Side-chain replacements in a nanobody against a Megasphaera PemK/MazF family toxin

The target is a PemK/MazF family toxin from a type II toxin-antitoxin system of Megasphaera: MVEIGEILWLRMRFNNDPGTISKTKHPYVVIRKSELGFIEVGQLDSLQGKEYKVAFKSNHLVRCKGQSAITKDGYIQMDNCFMIDDYDELSKYSRGKLTDVLTKDIVSHYNEYQSNNEISENKTVYLPKEEVEALNDT

The starting binder is a nanobody (VHH) of 118 residues: EVKLVESGGGLVQPGGSLRLSCAASGFTVSGNRMGWYRQTPGKQRDLVADIRNGVPLVYGDSVKGRFTISRDNTKNTVYLQMNSLKPEDTAVYYCAAEVVTGGYTTYWGQGTQVTVSS

Here is the predicted structure of the unmutated complex.
């Protein structure tokens, strides 16, 4: 069972045109767990070469200082909705956990943004268990 | 006050069609995950279909290709179009919303009966 604040390293399918599968694993922070058997995750992007990204209200800056689970500063786009089935073996993709303080800040920003803004269809992804395993268990 | 009101259920012959509606108040459907579930006596509620941000996410295996979930943001309403109905589709159909606040809160409608019988 994964916990809120855990970092999962996953290949992902995106719903952009025509739908793209990432070539390598990328870190995703667990932000929410649904009563209906899903989790929501935030893609943690590297800030290097993208420092202008901190100016956008939709981005949450993630500093690595004080975080054993990450080695570089990054950001999470609050305007993306990545949903994954929540199942026991999902924990095998976990590579650590953010501190509770940073996790609460991320969760608060995500909830606020998602409640007050329309999330576009091409930024909404659902990845069922079978697809998670197909993309990541090779 | 969050409220979900289902309508459109009824008696229909096999092969027929019905359109269920779920009118929401107290929150906007556009920012929240909405879904249809069904329940037969003695069983747990099964996911039929759900939608988030205008994207249908999941259809139950037994309804794929026959049922379509959709929404109309201007009417704050979610629909379930049910085609090629079978006796096995007989159930109480519930609208559900996972409303995003400080976490998830799940709200359920009262349910609408769908009966597929000759």
């Amino acid at each position: 069972m994964v916990e809120i604040g855990e970092i999962l390293w996953l290949r992902m399918r995106f719903n952009n045109d025509p739908g793209t599968i990432s070539k390598t694993k990328h870190p995703y922070v667990v932000i929410r767990k649904s009563e209906l058997g899903f989790i929501e995750v935030g893609q943690l992007d590297s800030l290097q070469g993208k420092e202008y990204k901190v100016a956008f209200k939709s981005n949450h800056l993630v500093r690595c200082k004080g975080q054993s689970a990450i080695t570089k500063d990054g950001y999470i786009q609050m305007d993306n909705c990545f949903m994954i089935d929540d199942y026991d073996e999902l924990s095998k993709y976990s590579r650590g956990k953010l501190t509770d303080v940073l996790t609460k800040d991320i969760v608060s920003h995500y909830n606020e943004y998602q409640s007050n803004n329309e999330i576009s269809e091409n930024k909404t992804v659902y990845l069922p268990k079978e697809e998670v395993e197909a993309l990541n268990d090779t | 006050e969050v409220k979900l009101v289902e309508s459109g259920g009824g008696l229909v012959q096999p092969g027929g069609s019905l359109r269920l509606s779920c009118a929401a108040s107290g929150f906007t459907v556009s920012g929240n995950r909405m879904g249809w579930y069904r329940q037969t006596p003695g069983k747990q509620r099964d996911l039929v279909a759900d939608i988030r941000n205008g994207v249908p996410l999941v259809y139950g295996d037994s309804v794929k290709g026959r049922f379509t979930i959709s929404r109309d943001n201007t009417k704050n309403t979610v629909y379930l179009q049910m085609n090629s109905l079978k006796p096995e589709d007989t159930a109480v159909y519930y609208c559900a919303a996972e409303v995003v606040t400080g976490g998830y809160t799940t709200y359920w409608g009262q349910g609408t009966q769908v009966t597929v019988s000759s």

Residues are numbered sequentially along each chain, not by an antibody scheme. At the site, the target's strands present hydrophobic Phe38, Cys81, Met83 and Tyr126, alongside polar Ser34 and charged Arg32, Glu40 and Asp85. Its loops add Glu35, Leu36 and Asn117 to Glu121, and helical Asn111, Gln114 and Ser115 also contribute. All structures and binding changes described here are computed from predicted interfaces, not measured. Each trial modifies the best design so far, called the template.

1. Tyr104Glu in the binder's CDR3 leaves predicted binding about as it is. Glutamate still rests against target Arg32, but a hydrogen bond to target Glu40 gives way to an encounter between like charges. A new hydrogen bond from binder Asn73 to target Glu118 may compensate. The template keeps tyrosine.

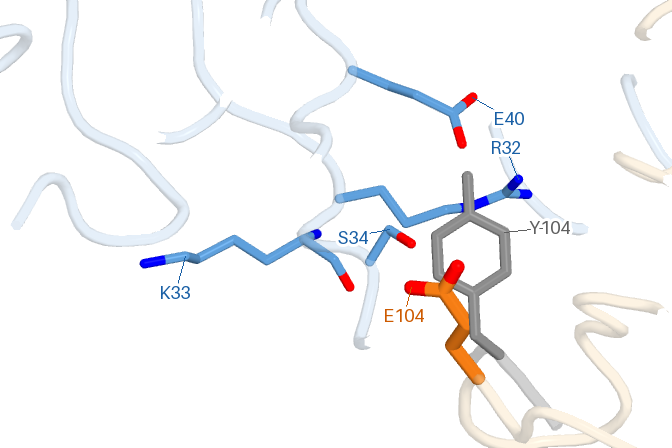
Tyr104Glu, with the old side chain gray, the new one orange, and target Arg32, Lys33, Ser34 and Glu40 blue. Each close-up shows one of several predicted models, with close polar atoms joined by dashes; the discussion ignores those that don't recur across predictions.

2. Val58Leu, in CDR2, is expected to weaken the complex. Valine lies against target Phe38 and Tyr126. The variant cannot be placed reliably, so contacts do not explain the loss, and valine stays.

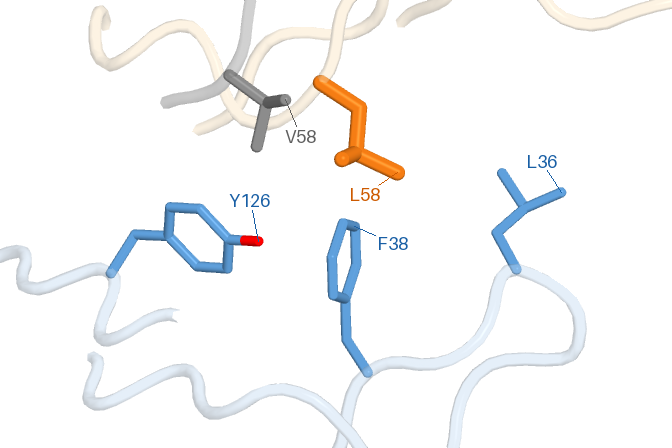
Val58Leu with target Leu36, Phe38 and Tyr126.

3. According to the model, Gly31Pro in CDR1 with Arg52Ile in CDR2 likely diminishes binding. Gly31 only grazes target Gln114. Arg52, although near the target's like-charged Arg32, forms a salt bridge with its Glu40, hydrogen-bonds to Gln114 and leans on Cys81 and Met83. Isoleucine cannot supply those polar interactions, but the variant's pose is uncertain and proline may share responsibility. Neither is kept.

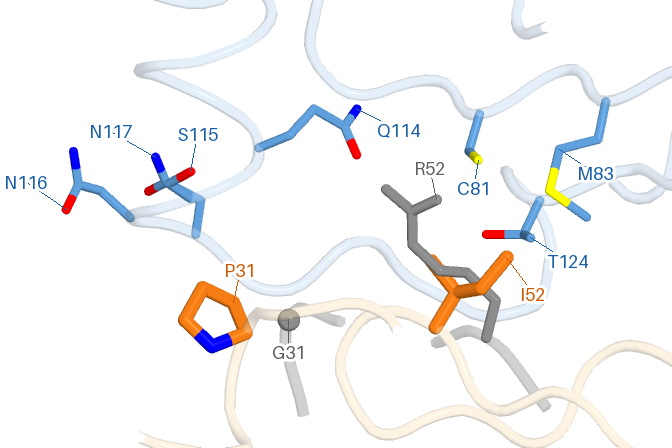
Arg52Ile and Gly31Pro with target Cys81, Met83, Gln114 and Ser115.

4. Under Arg52Leu, Gly54Phe and Val55Ile, all in CDR2, predicted binding is worse. In the template, Gly54 brushes target Glu121, while Val55 meets target Glu121 and Thr124. No dependable pose emerges, so loss of the charge at binder position 52 is only one possible cause. The template stands.

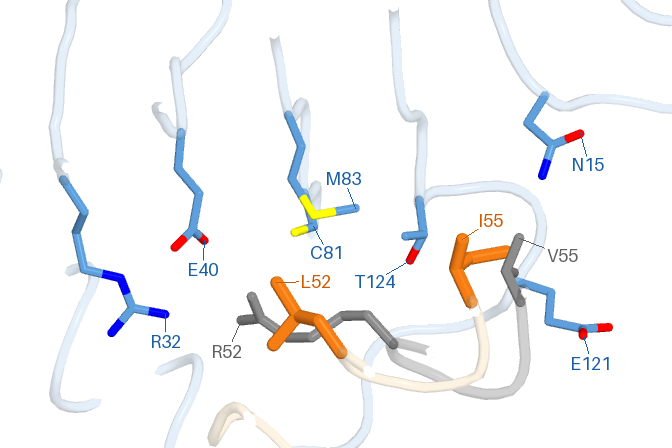
Arg52Leu and Val55Ile with target Glu40, Met83, Glu121 and Thr124.

5. Modelled binding under Gly31Asn, Arg52Asn and Glu98Gln is impaired. The set removes two binder charges: that of Arg52, paired with target Glu40, and that of CDR3 Glu98, which hydrogen-bonds to target Ser34 and touches Leu36. The new contacts are unresolved, and the set is discarded.

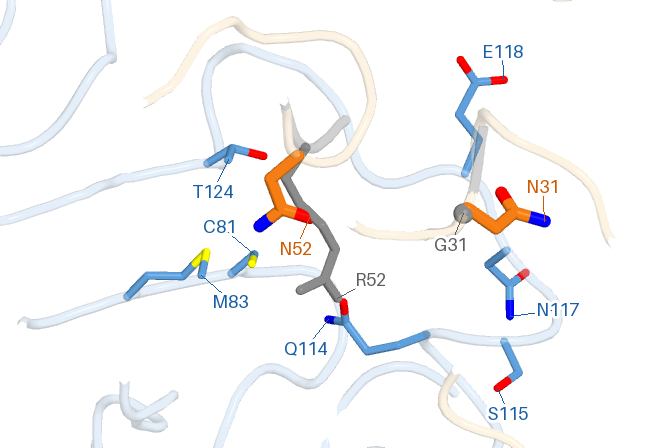
Arg52Asn and Gly31Asn, laid onto the template's pose, with target Cys81, Met83, Gln114 and Ser115.

6. Leu57Val in CDR2 weakens predicted binding. Leucine spans target Met83 and Tyr126, which the shorter, β-branched valine may reach less well, though no reliable pose confirms this. Leucine is retained.

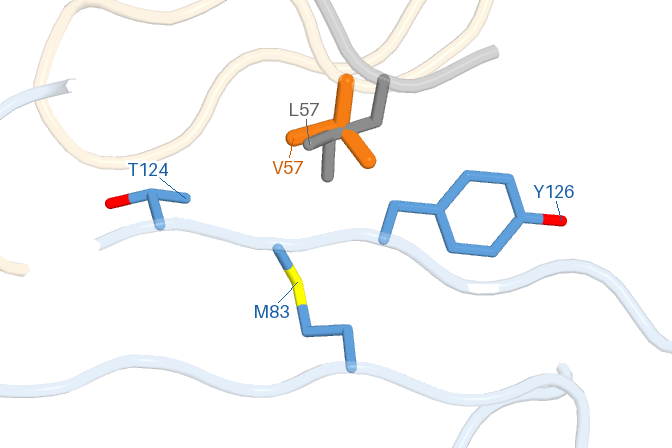
Leu57Val with target Met83, Thr124 and Tyr126.

7. Arg52Ala with Asn53Ser is expected to weaken the complex. Alanine cannot pair with target Glu40, and serine shortens a CDR2 side chain that fits against target Ile119 and hydrogen-bonds to Thr124. Either loss could matter, but the variant's placement is uncertain. Both are dropped.

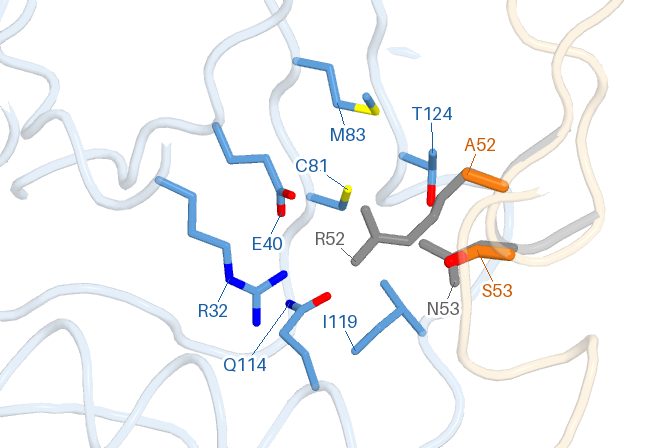
Arg52Ala and Asn53Ser, laid onto the template's pose, with target Glu40, Ile119 and Thr124.

8. The model suggests that Arg33Ser with Arg52Tyr likely diminishes binding. Arg33, in CDR1, covers target Phe38 and Met83. Serine offers less surface, and tyrosine lacks the charge for target Glu40. Without a trustworthy pose these explanations remain tentative, and the template is unchanged.

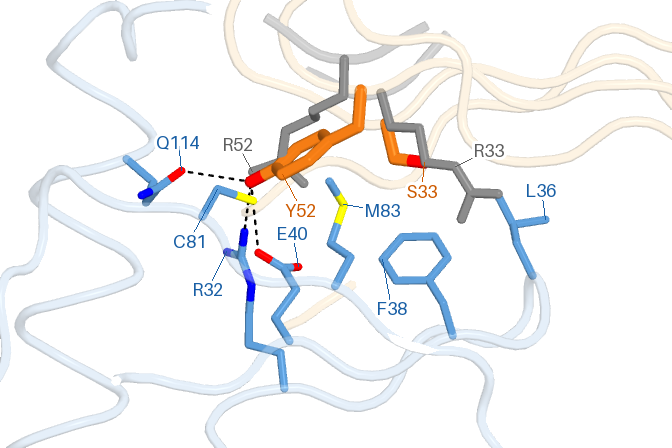
Arg52Tyr and Arg33Ser with target Phe38, Glu40 and Met83.

9. Under Asn53Tyr, Leu57Pro and Thr106Val, computed binding is worse. Thr106, in CDR3, only skims target Glu35, whereas the other two positions engage the target's Ile119, Thr124, Met83 and Tyr126. Added bulk or proline's constrained backbone could disturb CDR2, but the new arrangement is undetermined. None is adopted.

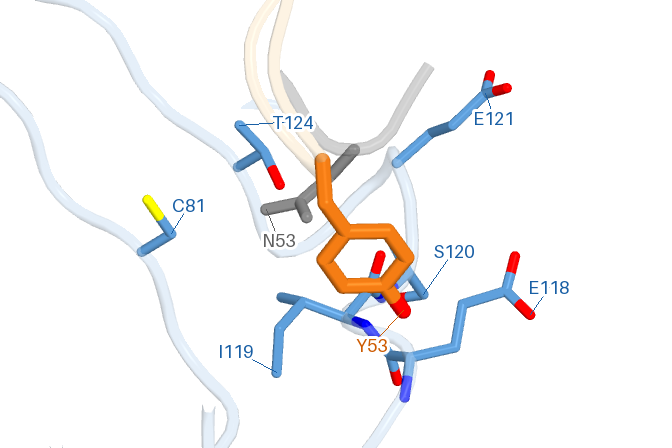
Asn53Tyr, laid onto the template's pose, with target Glu118, Ile119 and Thr124.

10. Predicted binding under Glu98Asp is greatly improved. Aspartate, one methylene shorter, keeps the hydrogen bond to target Ser34 while giving up glutamate's packing against Ser34 and Leu36. Binder Thr106 now settles against target Glu35, and framework Arg71 loses its salt bridge to target Glu118. The shorter side chain may seat CDR3 more comfortably, although the contacts hardly explain so large a gain. This variant becomes the template.

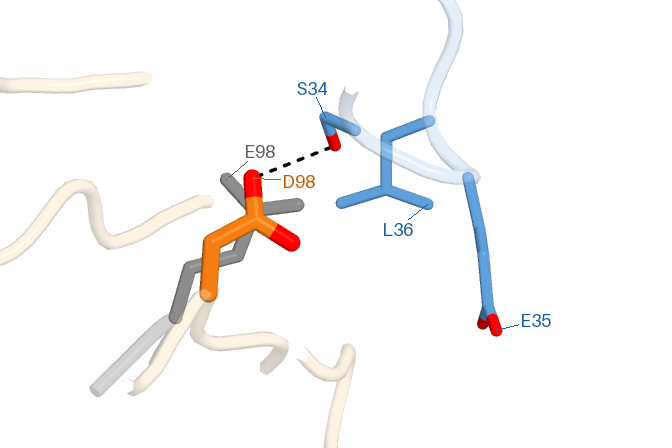
Glu98Asp with target Ser34, Glu35 and Leu36.

11. Arg33Leu with Val58Lys greatly strengthens predicted binding. Leu33 keeps arginine's contacts with target Leu36 and Phe38, though not Met83, and removes a charge from this hydrophobic surface. Lys58 exchanges valine's contact with target Tyr126 for one with Phe38 and a salt bridge to Asp85. Binder Asp50 and Leu57 also reach target Phe38, and the Gly31 backbone hydrogen-bonds to target Arg32. Both replacements are chemically plausible contributors, and they enter the template together.

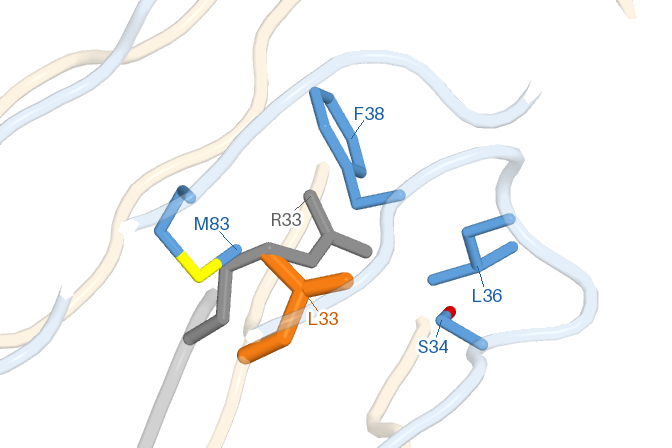
Arg33Leu with target Ser34, Leu36, Phe38 and Met83.

12. Leu33Met, Asn53Phe and Asp98Ser are together expected to weaken the complex severely. Met33 holds target Phe38 but loses Leu36. Phe53 spreads over target Cys81, Gln114, Glu118 and Ile119 without the hydrogen bond to Thr124, while Ser98 scarcely reaches target Ser34. The bond from binder Gly31 to target Arg32 also disappears. Lost hydrogen bonding may outweigh the added aromatic packing, and the template stands.

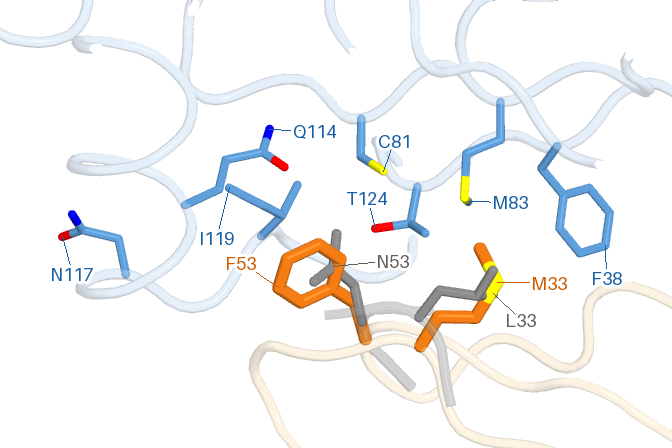
Asn53Phe and Leu33Met with target Phe38, Cys81, Gln114, Ile119 and Thr124.

13. In the model, Asp98Asn likely has little effect on binding. The amide preserves the hydrogen bond to target Ser34 and touches Leu36, suggesting that length and hydrogen bonding matter more here than charge. Added packing by binder Leu33, Tyr104 and Thr106 brings no clear benefit, and aspartate stays.

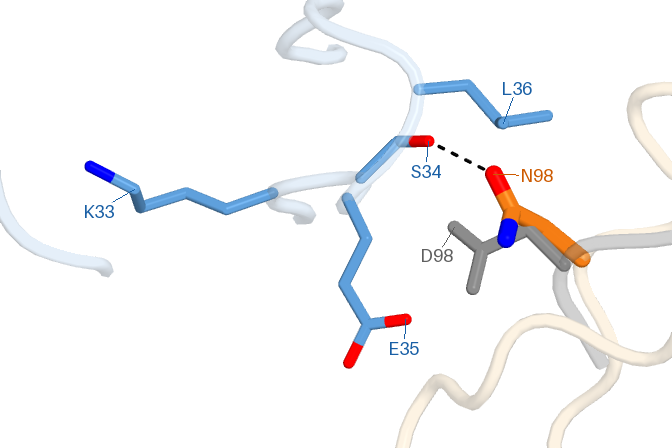
Asp98Asn with target Lys33, Ser34, Glu35 and Leu36.

14. Under Gly31Asn, Arg52Lys and Pro56Val, predicted binding is better. Asn31 hydrogen-bonds to the backbone of target Ser115, replacing glycine's bond to Arg32. Lys52 loses target Gln114 but retains the Glu40 salt bridge and the contacts with Cys81 and Met83, consistent with a preference for a long cation. Val56, in CDR2, makes no lasting target contact, like the proline before it. The individual effects cannot be separated, and all three pass into the template.

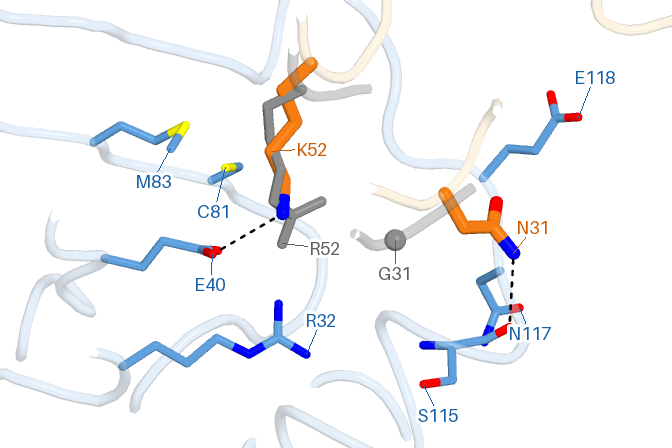
Arg52Lys and Gly31Asn with target Arg32, Glu40, Cys81, Met83 and Ser115.

15. Modelled binding under Leu57Thr is impaired. Threonine meets the same target residues as leucine, Phe38, Met83 and Tyr126, so no lost partner explains the result. Like valine, it is shorter and β-branched, and may fill this hydrophobic patch less completely. Leucine remains.

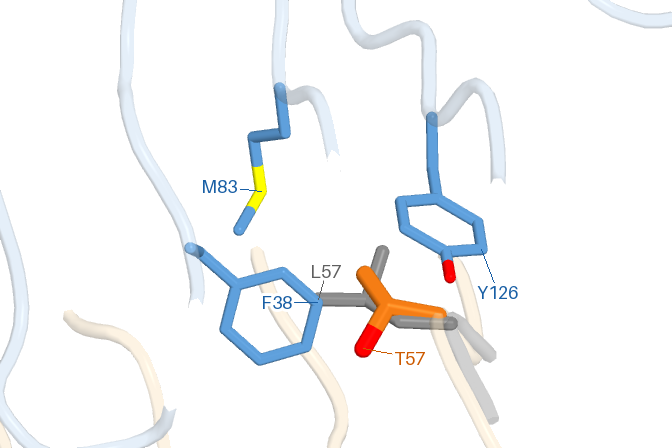
Leu57Thr with target Phe38, Met83 and Tyr126.

The best design is that of trial 14, carrying Gly31Asn, Arg33Leu, Arg52Lys, Pro56Val, Val58Lys and Glu98Asp. Its interface is modelled with confidence, and it is predicted to bind far better than the starting nanobody.

Its sequence is: EVKLVESGGGLVQPGGSLRLSCAASGFTVSNNLMGWYRQTPGKQRDLVADIKNGVVLKYGDSVKGRFTISRDNTKNTVYLQMNSLKPEDTAVYYCAADVVTGGYTTYWGQGTQVTVSS

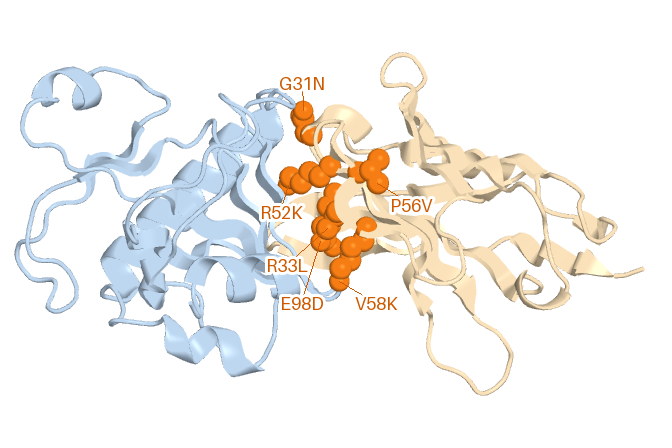
The final complex, with the target pale blue, the binder pale orange, and side chains that differ from the start as orange spheres.

The predictions favor a binder that covers the target's hydrophobic surface and pairs with nearby acids. Binder Leu33 and Leu57 together cover target Leu36, Phe38, Met83 and Tyr126, while long cations at binder positions 52 and 58 reach target Glu40 and Asp85. Binder position 98 favors aspartate or asparagine bonded to target Ser34, and asparagines at 31 and 53 serve target Ser115 and Thr124. Single replacements argue against glutamate at 98, valine or threonine at 57, and leucine at 58. Uncharged residues at 52 and aromatic residues at 53 also appear unfavorable, although that evidence comes only from combined replacements.